# Binder design against the ribonuclease P protein component

A phenylalanine projects from a helix of the gammaproteobacterial ribonuclease P protein component, with a proline and a strand nearby and many arginines and lysines around them. This surface is the target for a 94-residue minibinder.

Target sequence: MSRDFNREKRLLTPRQFKAVFDSPSGKLPGRNVLLLVRENGLPHPRIGLVIGKKSVKLAVERNRIKRQLRETFRLHQMELTGWDIVVISRKGLADLDSPELARQFAKLWRRLSRTPPQAASNPEQGKPAHA

Starting binder sequence: DENTMTFKPEDAPEAVEFLNEILDNRPLKEMYDEATGKKKPVSKEEAKEAIDKAAELNEKEGVPSTLVLEPEDGEIITVIFEENGNVVIKIRQQ

Predicted complex (target, then binder):
């Protein structure tokens, strides 16, 4: 598949956003950032960015962070197939310079690609196979 | 319609950032402010500024407003800032 960051691969609709935000199948914390994720059953990932004023006050910094998220996501999208992803900023994220943001986000994408099937399979809540 | 979301006041900042994401990724044609009844062409930057201003007035003063965003690709997005602080987002097909 192409690494193009086109609309259908990178946008969550309001309904899809709500589904991930309210009912994630997994949560992956990173450095000053949190991923909420949910399996989508599609041959590609989708993403929504919530880089809010509460954690990143300056608009220029929110835009810088979003640019790094979109670029690193585009580069890793093939390994993220099947995930709907909401990225939520936390305080301190703007303190990271752009090279460090890129490293942290790439690390986060690789971690998601390796996330245990409990999140991916969400098998009627049988994840607990009840361990 | 099932394409309606309501964000409680504590989640309003998230709703605004979702709208900003939509605007970053979709060419915008026009915006309509229901309070004035006027529809005009709008740039992405102007739309974001209008949304931020409406959200600020709603948060600080409880001022309700309704903005209709008309992207070039056909889906129409209605943003309602309710007096109680809720943010309602509706998507309808043209």
């Amino acid at each position: 598949m192409s690494r193009d960051f086109n609309r259908e691969k990178r946008l969550l609709t309001p309904r899809q956003f709500k589904a991930v935000f309210d009912s994630p199948s997994g949560k992956l914390p990173g450095r000053n950032v949190l991923l909420l994720v949910r399996e989508n059953g599609l041959p590609h990932p989708r993403i929504g960015l919530v880089i809010g004023k509460k954690s990143v006050k300056l608009a220029v910094e929110r835009n810088r962070i979003k640019r790094q998220l979109r670029e690193t996501f585009r580069l890793h999208q093939m390994e993220l197939t099947g995930w709907d992803i909401v990225v939520i900023s936390r305080k301190g994220l703007a303190d990271l310079d752009s090279p460090e943001l890129a490293r942290q986000f790439a690390k986060l994408w690789r971690r998601l690609s390796r996330t245990p099937p409990q999140a991916a399979s969400n098998p009627e809540q049988g994840k607990p196979a009840h361990a | 319609d099932e394409n309606t979301m309501t964000f409680k006041p504590e989640d309003a900042p998230e709703a605004v950032e979702f709208l900003n994401e939509i605007l970053d990724n979709r060419p915008l044609k026009e915006m309509y402010d229901e309070a004035t009844g006027k529809k005009k062409p709008v740039s992405k930057e102007e739309a974001k500024e209008a949304i931020d201003k409406a959200a600020e007035l709603n948060e600080k003063e409880g001022v309700p407003s309704t903005l209709v965003l008309e992207p070039e690709d056909g889906e129409i997005i209605t943003v309602i800032f309710e007096e109680n602080g809720n943010v309602v987002i509706k998507i309808r097909q043209q």

Every structure and every change in binding described here is a computed prediction, and none is a measurement. Each mutant is made from the best design so far, called the parent, and compared with it. Edits always refer to the binder.

1. What does E21L do in the binder's first helix? The mutant ranks lower. The parent's glutamate lies against target L49 and forms a salt bridge with R70. Leucine cannot pair with that charge, which may explain the loss, although the mutant cannot be placed reliably on the target.

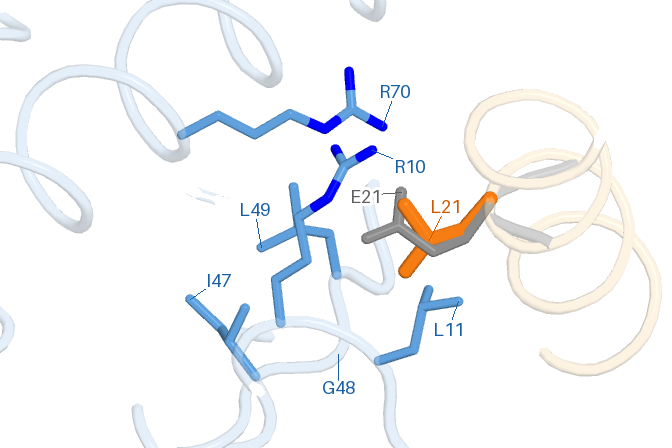
E21L near target L49 and R70, with the old side chain in gray, the new one in orange and target residues in blue. These views use one predicted model apiece and draw its polar contacts as dashes; the text counts only contacts that most of the models share.

2. How does N3V, in the binder's opening loop, fare? It scores below the parent. Asparagine only grazes target R15, and the valine mutant's position is uncertain, so the contacts do not explain the result.

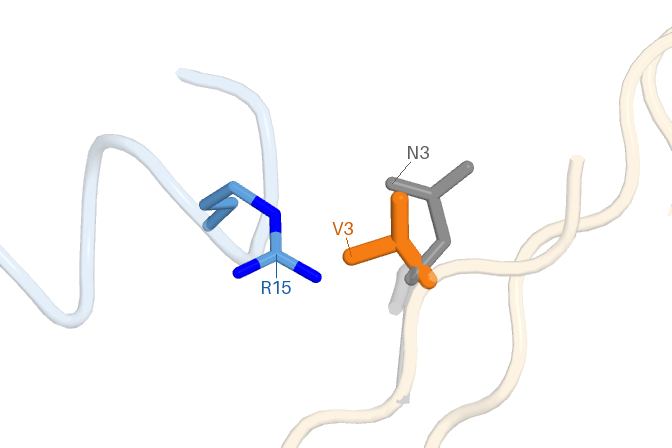
N3V beside target R15.

3. What about a small side chain at position 21, with E21A? The predicted effect is negative. No dependable bound arrangement emerges, but alanine, like leucine, lacks the carboxylate that meets target R70. The two results suggest that this position prefers an acid.

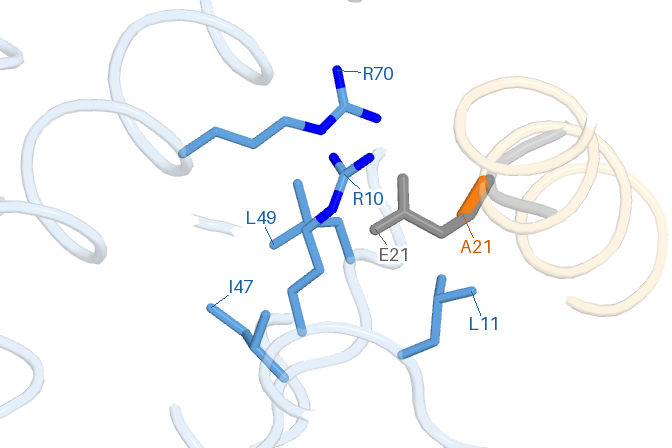
E21A with target R10, L11, I47, L49 and R70.

4. Does F18R suit the first helix? It ranks lower. The parent's phenylalanine covers target P14 and F17, a nonpolar patch. Arginine would bring a charge there, on an already basic target, a plausible penalty even though its actual contacts remain unresolved.

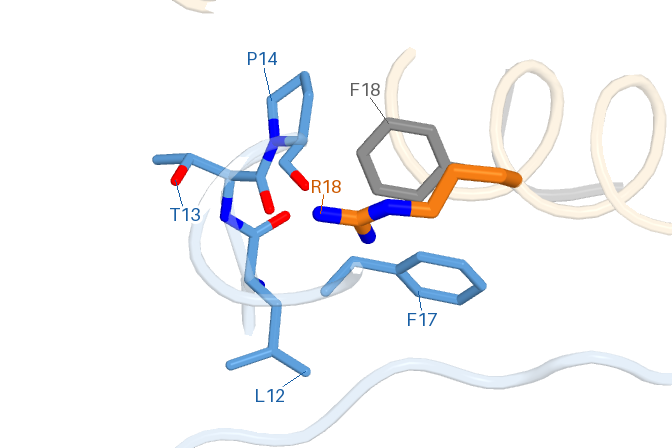
F18R beside target L12, T13, P14 and F17.

5. How does the opposite charge, F18D, compare? This also scores below the parent, and the model finds no convincing placement. Aspartate gives up the ring that meets target P14 and F17. Since both charges lose, local nonpolar character probably matters more here than the target's overall charge.

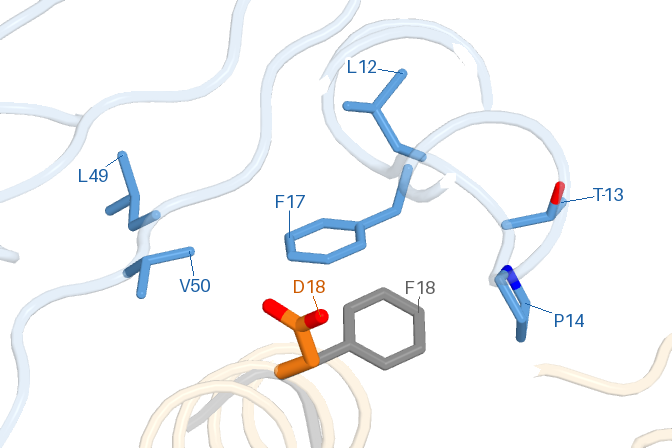
F18D near target P14, F17, L49 and V50.

6. What happens when P13D, F18I and E21D enter the first helix together? The mutant ranks higher and becomes the parent. Where proline only brushes target K54, aspartate meets G52 and K54 and hydrogen-bonds to the K53 backbone. Position 18 moves from target P14 and F17 to F17 and F21. The shorter acid at 21 keeps target L49 and the R70 salt bridge, adding F17, G48 and a hydrogen bond to the L49 backbone. The binder also shifts, bringing its I22 against target T13 and F17. Backbone bonding and closer nonpolar fit may both help, but no single edit can take the credit.

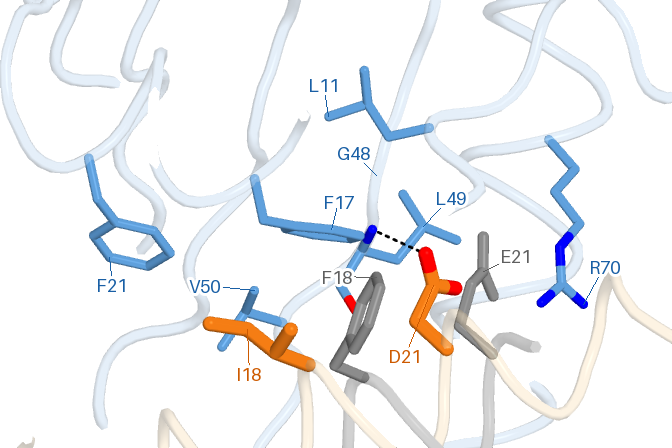
E21D and F18I with target F17, F21, G48, L49 and R70.

7. Does P71F, in the binder's fourth strand, make a difference? It scores far above the parent and is carried forward. Neither residue has lasting contact with the target, so the interface offers no explanation. Proline lacks a backbone NH and often disrupts strands, so replacing it may steady the binder's fold.

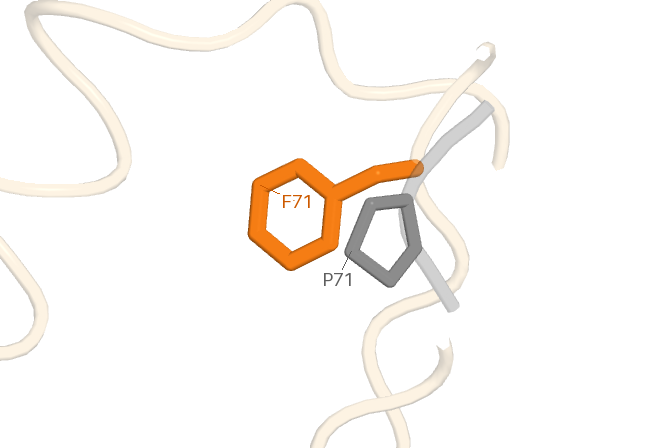
P71F, with no target residue near enough to be drawn.

8. How does N3V behave in this new parent? Its predicted effect is negative. Here the loop asparagine hydrogen-bonds to target R15, whereas valine merely rests against it. Losing that polar interaction is the likely cost in this setting.

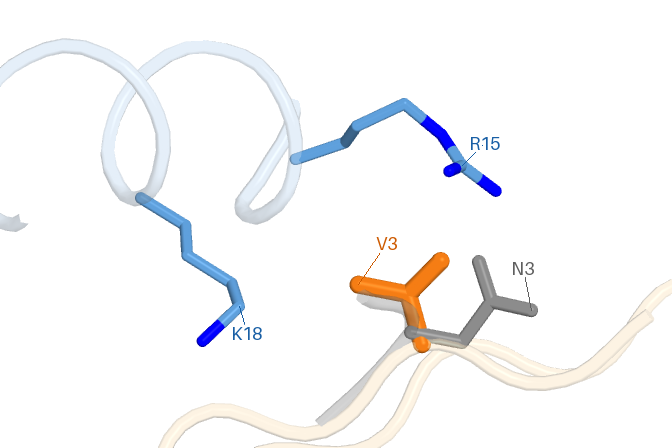
N3V beside target R15 and K18.

9. What comes of exchanging isomers in the first helix, with I18L? The mutant ranks lower. Both side chains touch target F17 and F21, so the contacts do not distinguish them. Isoleucine branches closer to the backbone and may fit those rings better.

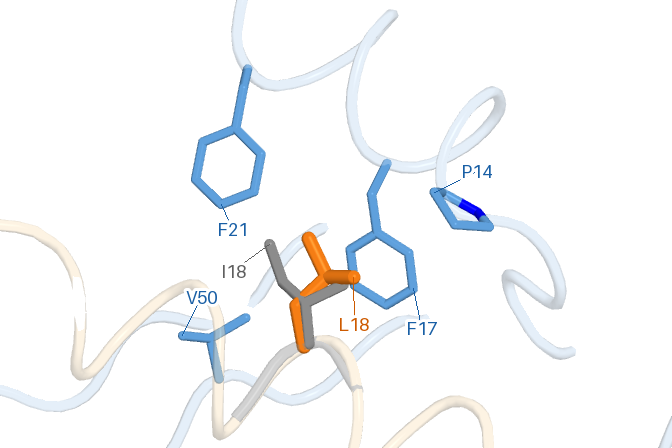
I18L with target P14, F17, F21 and V50.

10. How do E17F, D21N and R26H fare together? They score far below the parent. In the parent's first helix, E17 lies along target V50, I51 and G52 and pairs with K66, while binder D21 bonds to the target's L49 backbone. In the following loop, binder R26 bonds to the backbone of target L12. The mutant has no trustworthy placement. Removing two acids that face a basic target is a plausible cause, but the three edits cannot be separated.

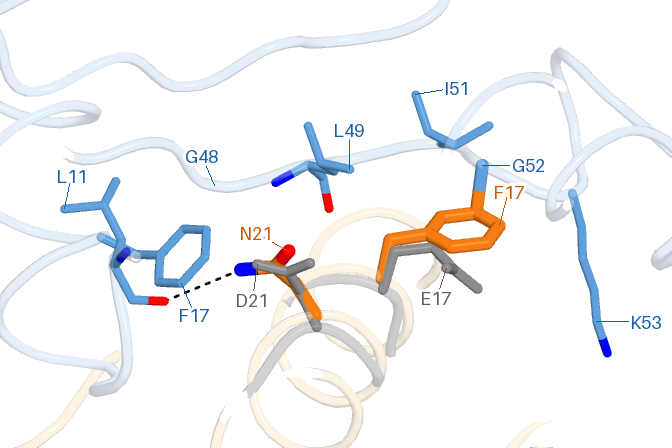
E17F and D21N near target F17, G48, L49, I51 and G52.

11. What does I91A do in the sixth strand? The predicted effect is large and positive, and this mutant becomes the parent. Isoleucine touches target P14 and R15, while alanine keeps only P14. Elsewhere, binder E2 gains a salt bridge to target R15, binder T4 a backbone hydrogen bond to target K18, and binder M5 a contact with target F21. Less bulk seems to let the binder's opening segment settle against the target helix.

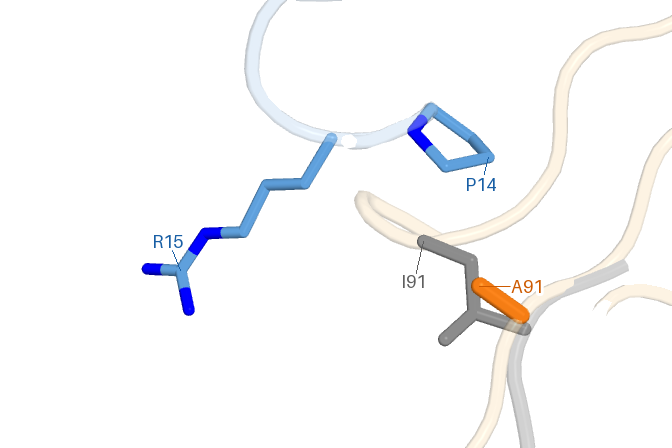
I91A beside target P14 and R15.

12. Where does the first-helix combination D13L, D24L and N25T rank? Far lower than the parent. Leucine at 13 still touches target K54 but loses G52 and the hydrogen bonds to the K53 and K54 backbone. Position 24 makes only glancing contact either way. Threonine at 25 meets target R10 and L12 without asparagine's hydrogen bonds to R7 and R10. Binder I22 loses target L12, though binder D73 gains a salt bridge with target R7. The missing hydrogen bonds may be responsible, but no edit is isolated.

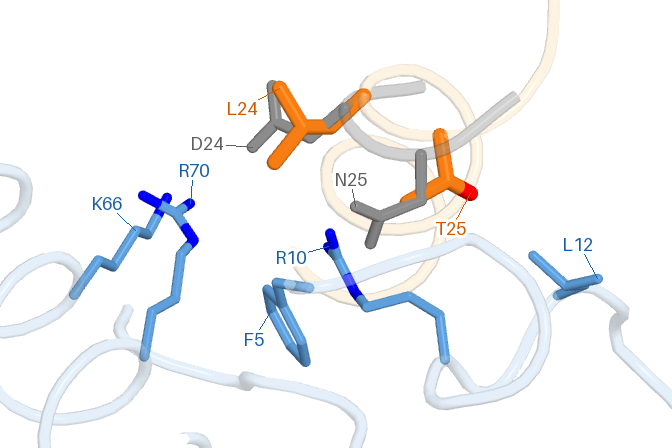
N25T and D24L with target F5, R10, L12, K66 and R70.

13. What does N25I do alone? It scores about level with the parent and is not kept. Hydrogen bonds to target R7 and R10 give way to packing against R7, R10 and L12. Those bonds appear replaceable, which hints that the previous loss involves more than their removal.

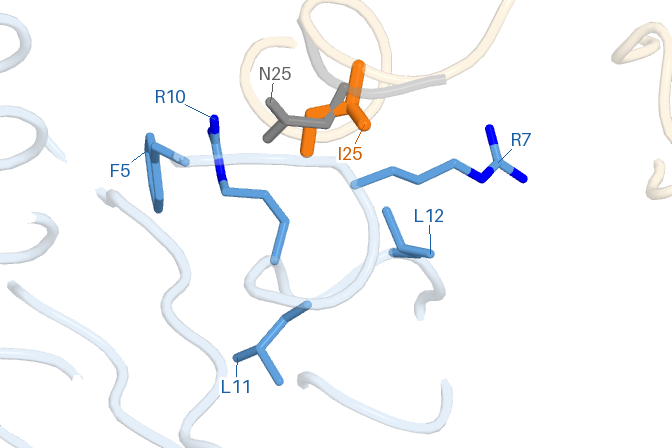
N25I near target R7, R10, L11 and L12.

14. How does E14I, early in the first helix, compare? The ranking is essentially unchanged, and the parent stays. Isoleucine keeps glutamate's contact with target V50 and adds F21, but binder D13 loses target G52 and its bond to the K53 backbone. The gain and loss may cancel.

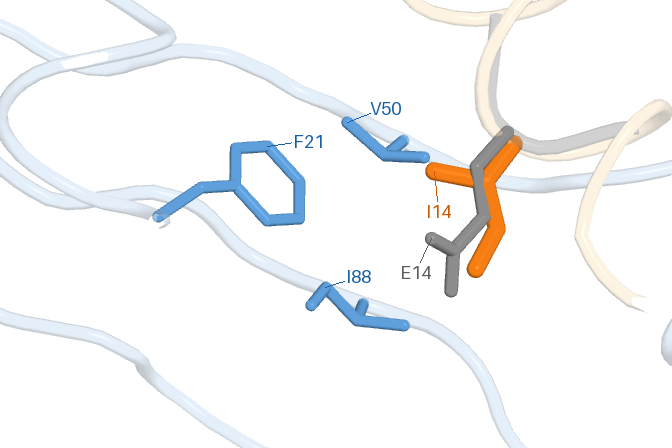
E14I with target F21, V50 and I88.

15. What follows from I89W in the sixth strand? The mutant scores far below the parent. Either side chain reaches target P14, but with tryptophan, binder M5 loses target F17 and binder E14 loses target V50. The large ring probably props the surfaces apart.

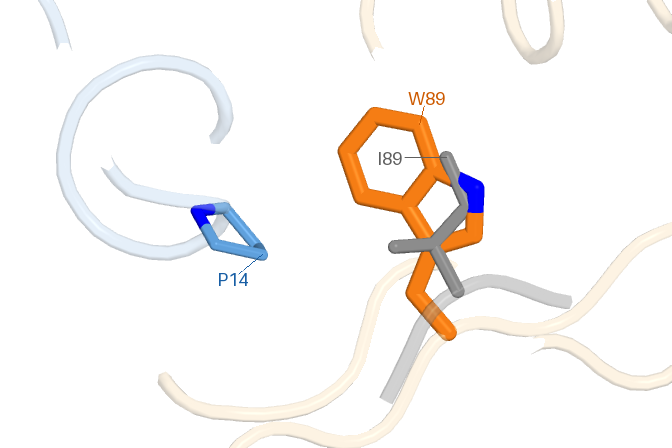
I89W beside target P14.

16. Does another acid, I22E, suit the first helix? The predicted effect is strongly negative. Isoleucine nestles among target L12, T13, P14 and F17, whereas the glutamate mutant cannot be positioned with confidence. Burying a carboxylate in this largely nonpolar spot is probably too costly.

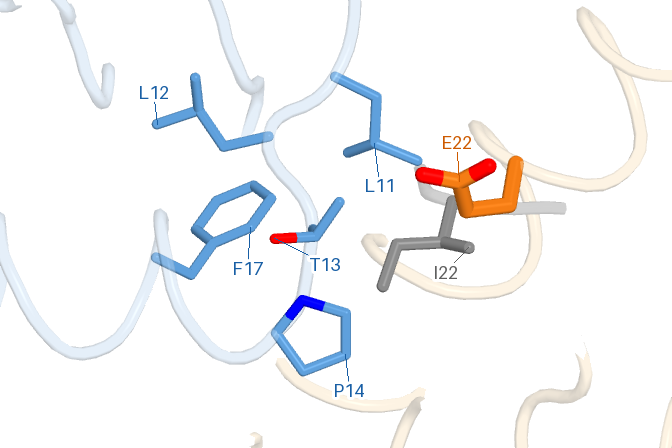
I22E with target L11, L12, T13, P14 and F17.

17. What if the acid at 21 is lengthened again, with D21E? The two designs rank about equally, so aspartate stays. Both acids touch target F17, G48 and L49 and bond to the L49 backbone. Glutamate adds a salt bridge to target R70, absent in the current parent, and binder N25 gains target L12. The shared contacts seem to matter more than these additions.

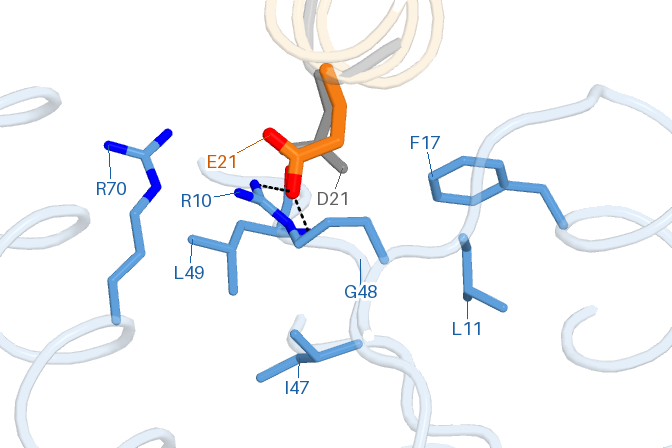
D21E near target F17, G48, L49 and R70.

18. What is the joint effect of E2K, I22W and A91W? The mutant ranks far lower. Lysine in the opening loop loses the salt bridge to target R15 and only skims K18. Tryptophan at 22 keeps isoleucine's partners, while tryptophan at 91 reaches beyond target P14 to R15 and K18. Binder F7, I18 and N25 gain contacts, but binder M5, E17 and D21 lose target F21, G52 and F17, respectively. Charge reversal and crowding may both contribute, in unknown shares.

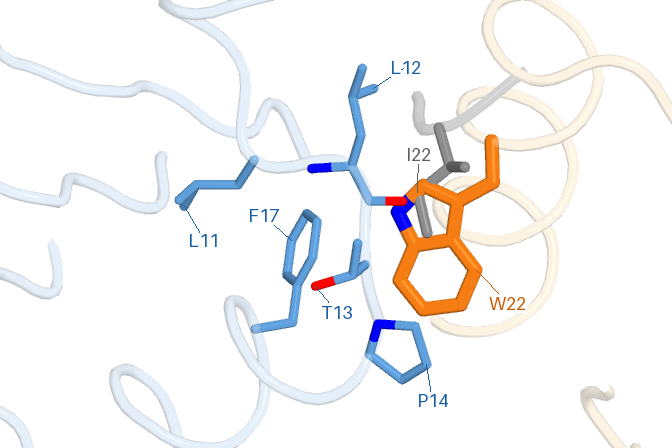
I22W with target L11, L12, T13, P14 and F17.

The best design overall is mutant 11, which carries P13D, F18I, E21D, P71F and I91A and ranks far above the start in predicted binding.

Final binder sequence: DENTMTFKPEDADEAVEILNDILDNRPLKEMYDEATGKKKPVSKEEAKEAIDKAAELNEKEGVPSTLVLEFEDGEIITVIFEENGNVVIKARQQ

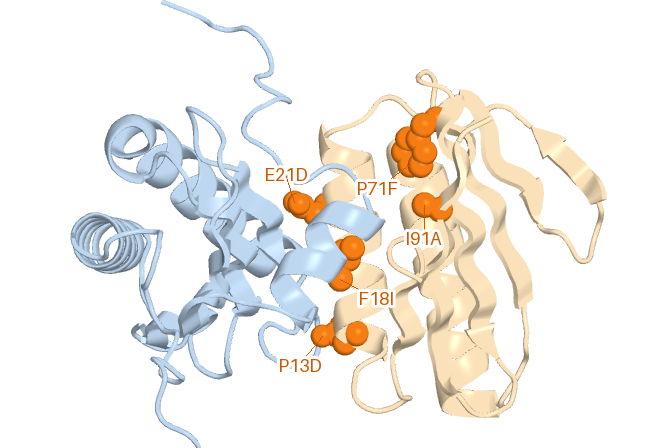
The final complex, with the target in pale blue, the binder in pale orange and side chains that differ from the start as orange spheres.

Against this target, the predictions favor a nonpolar center bordered by acids. Binder M5, I18 and I22 cover the target's P14, F17 and F21 patch, with isoleucine preferred to leucine at 18. Along the target strand and its adjoining loop, binder D13 and either acid at 21 bond to the backbone, while binder E17 pairs with target K66. On the other side, binder E2 pairs with target R15, and asparagine is preferred to valine at binder position 3.

The predictions also favor a small side chain at binder position 91, facing target P14, and phenylalanine over proline at 71, away from the interface. Positions 14 and 25 each accept isoleucine without benefit. The changes to avoid are charge at 18 or 22, a nonpolar residue at 21, and added bulk at 89 and probably 91.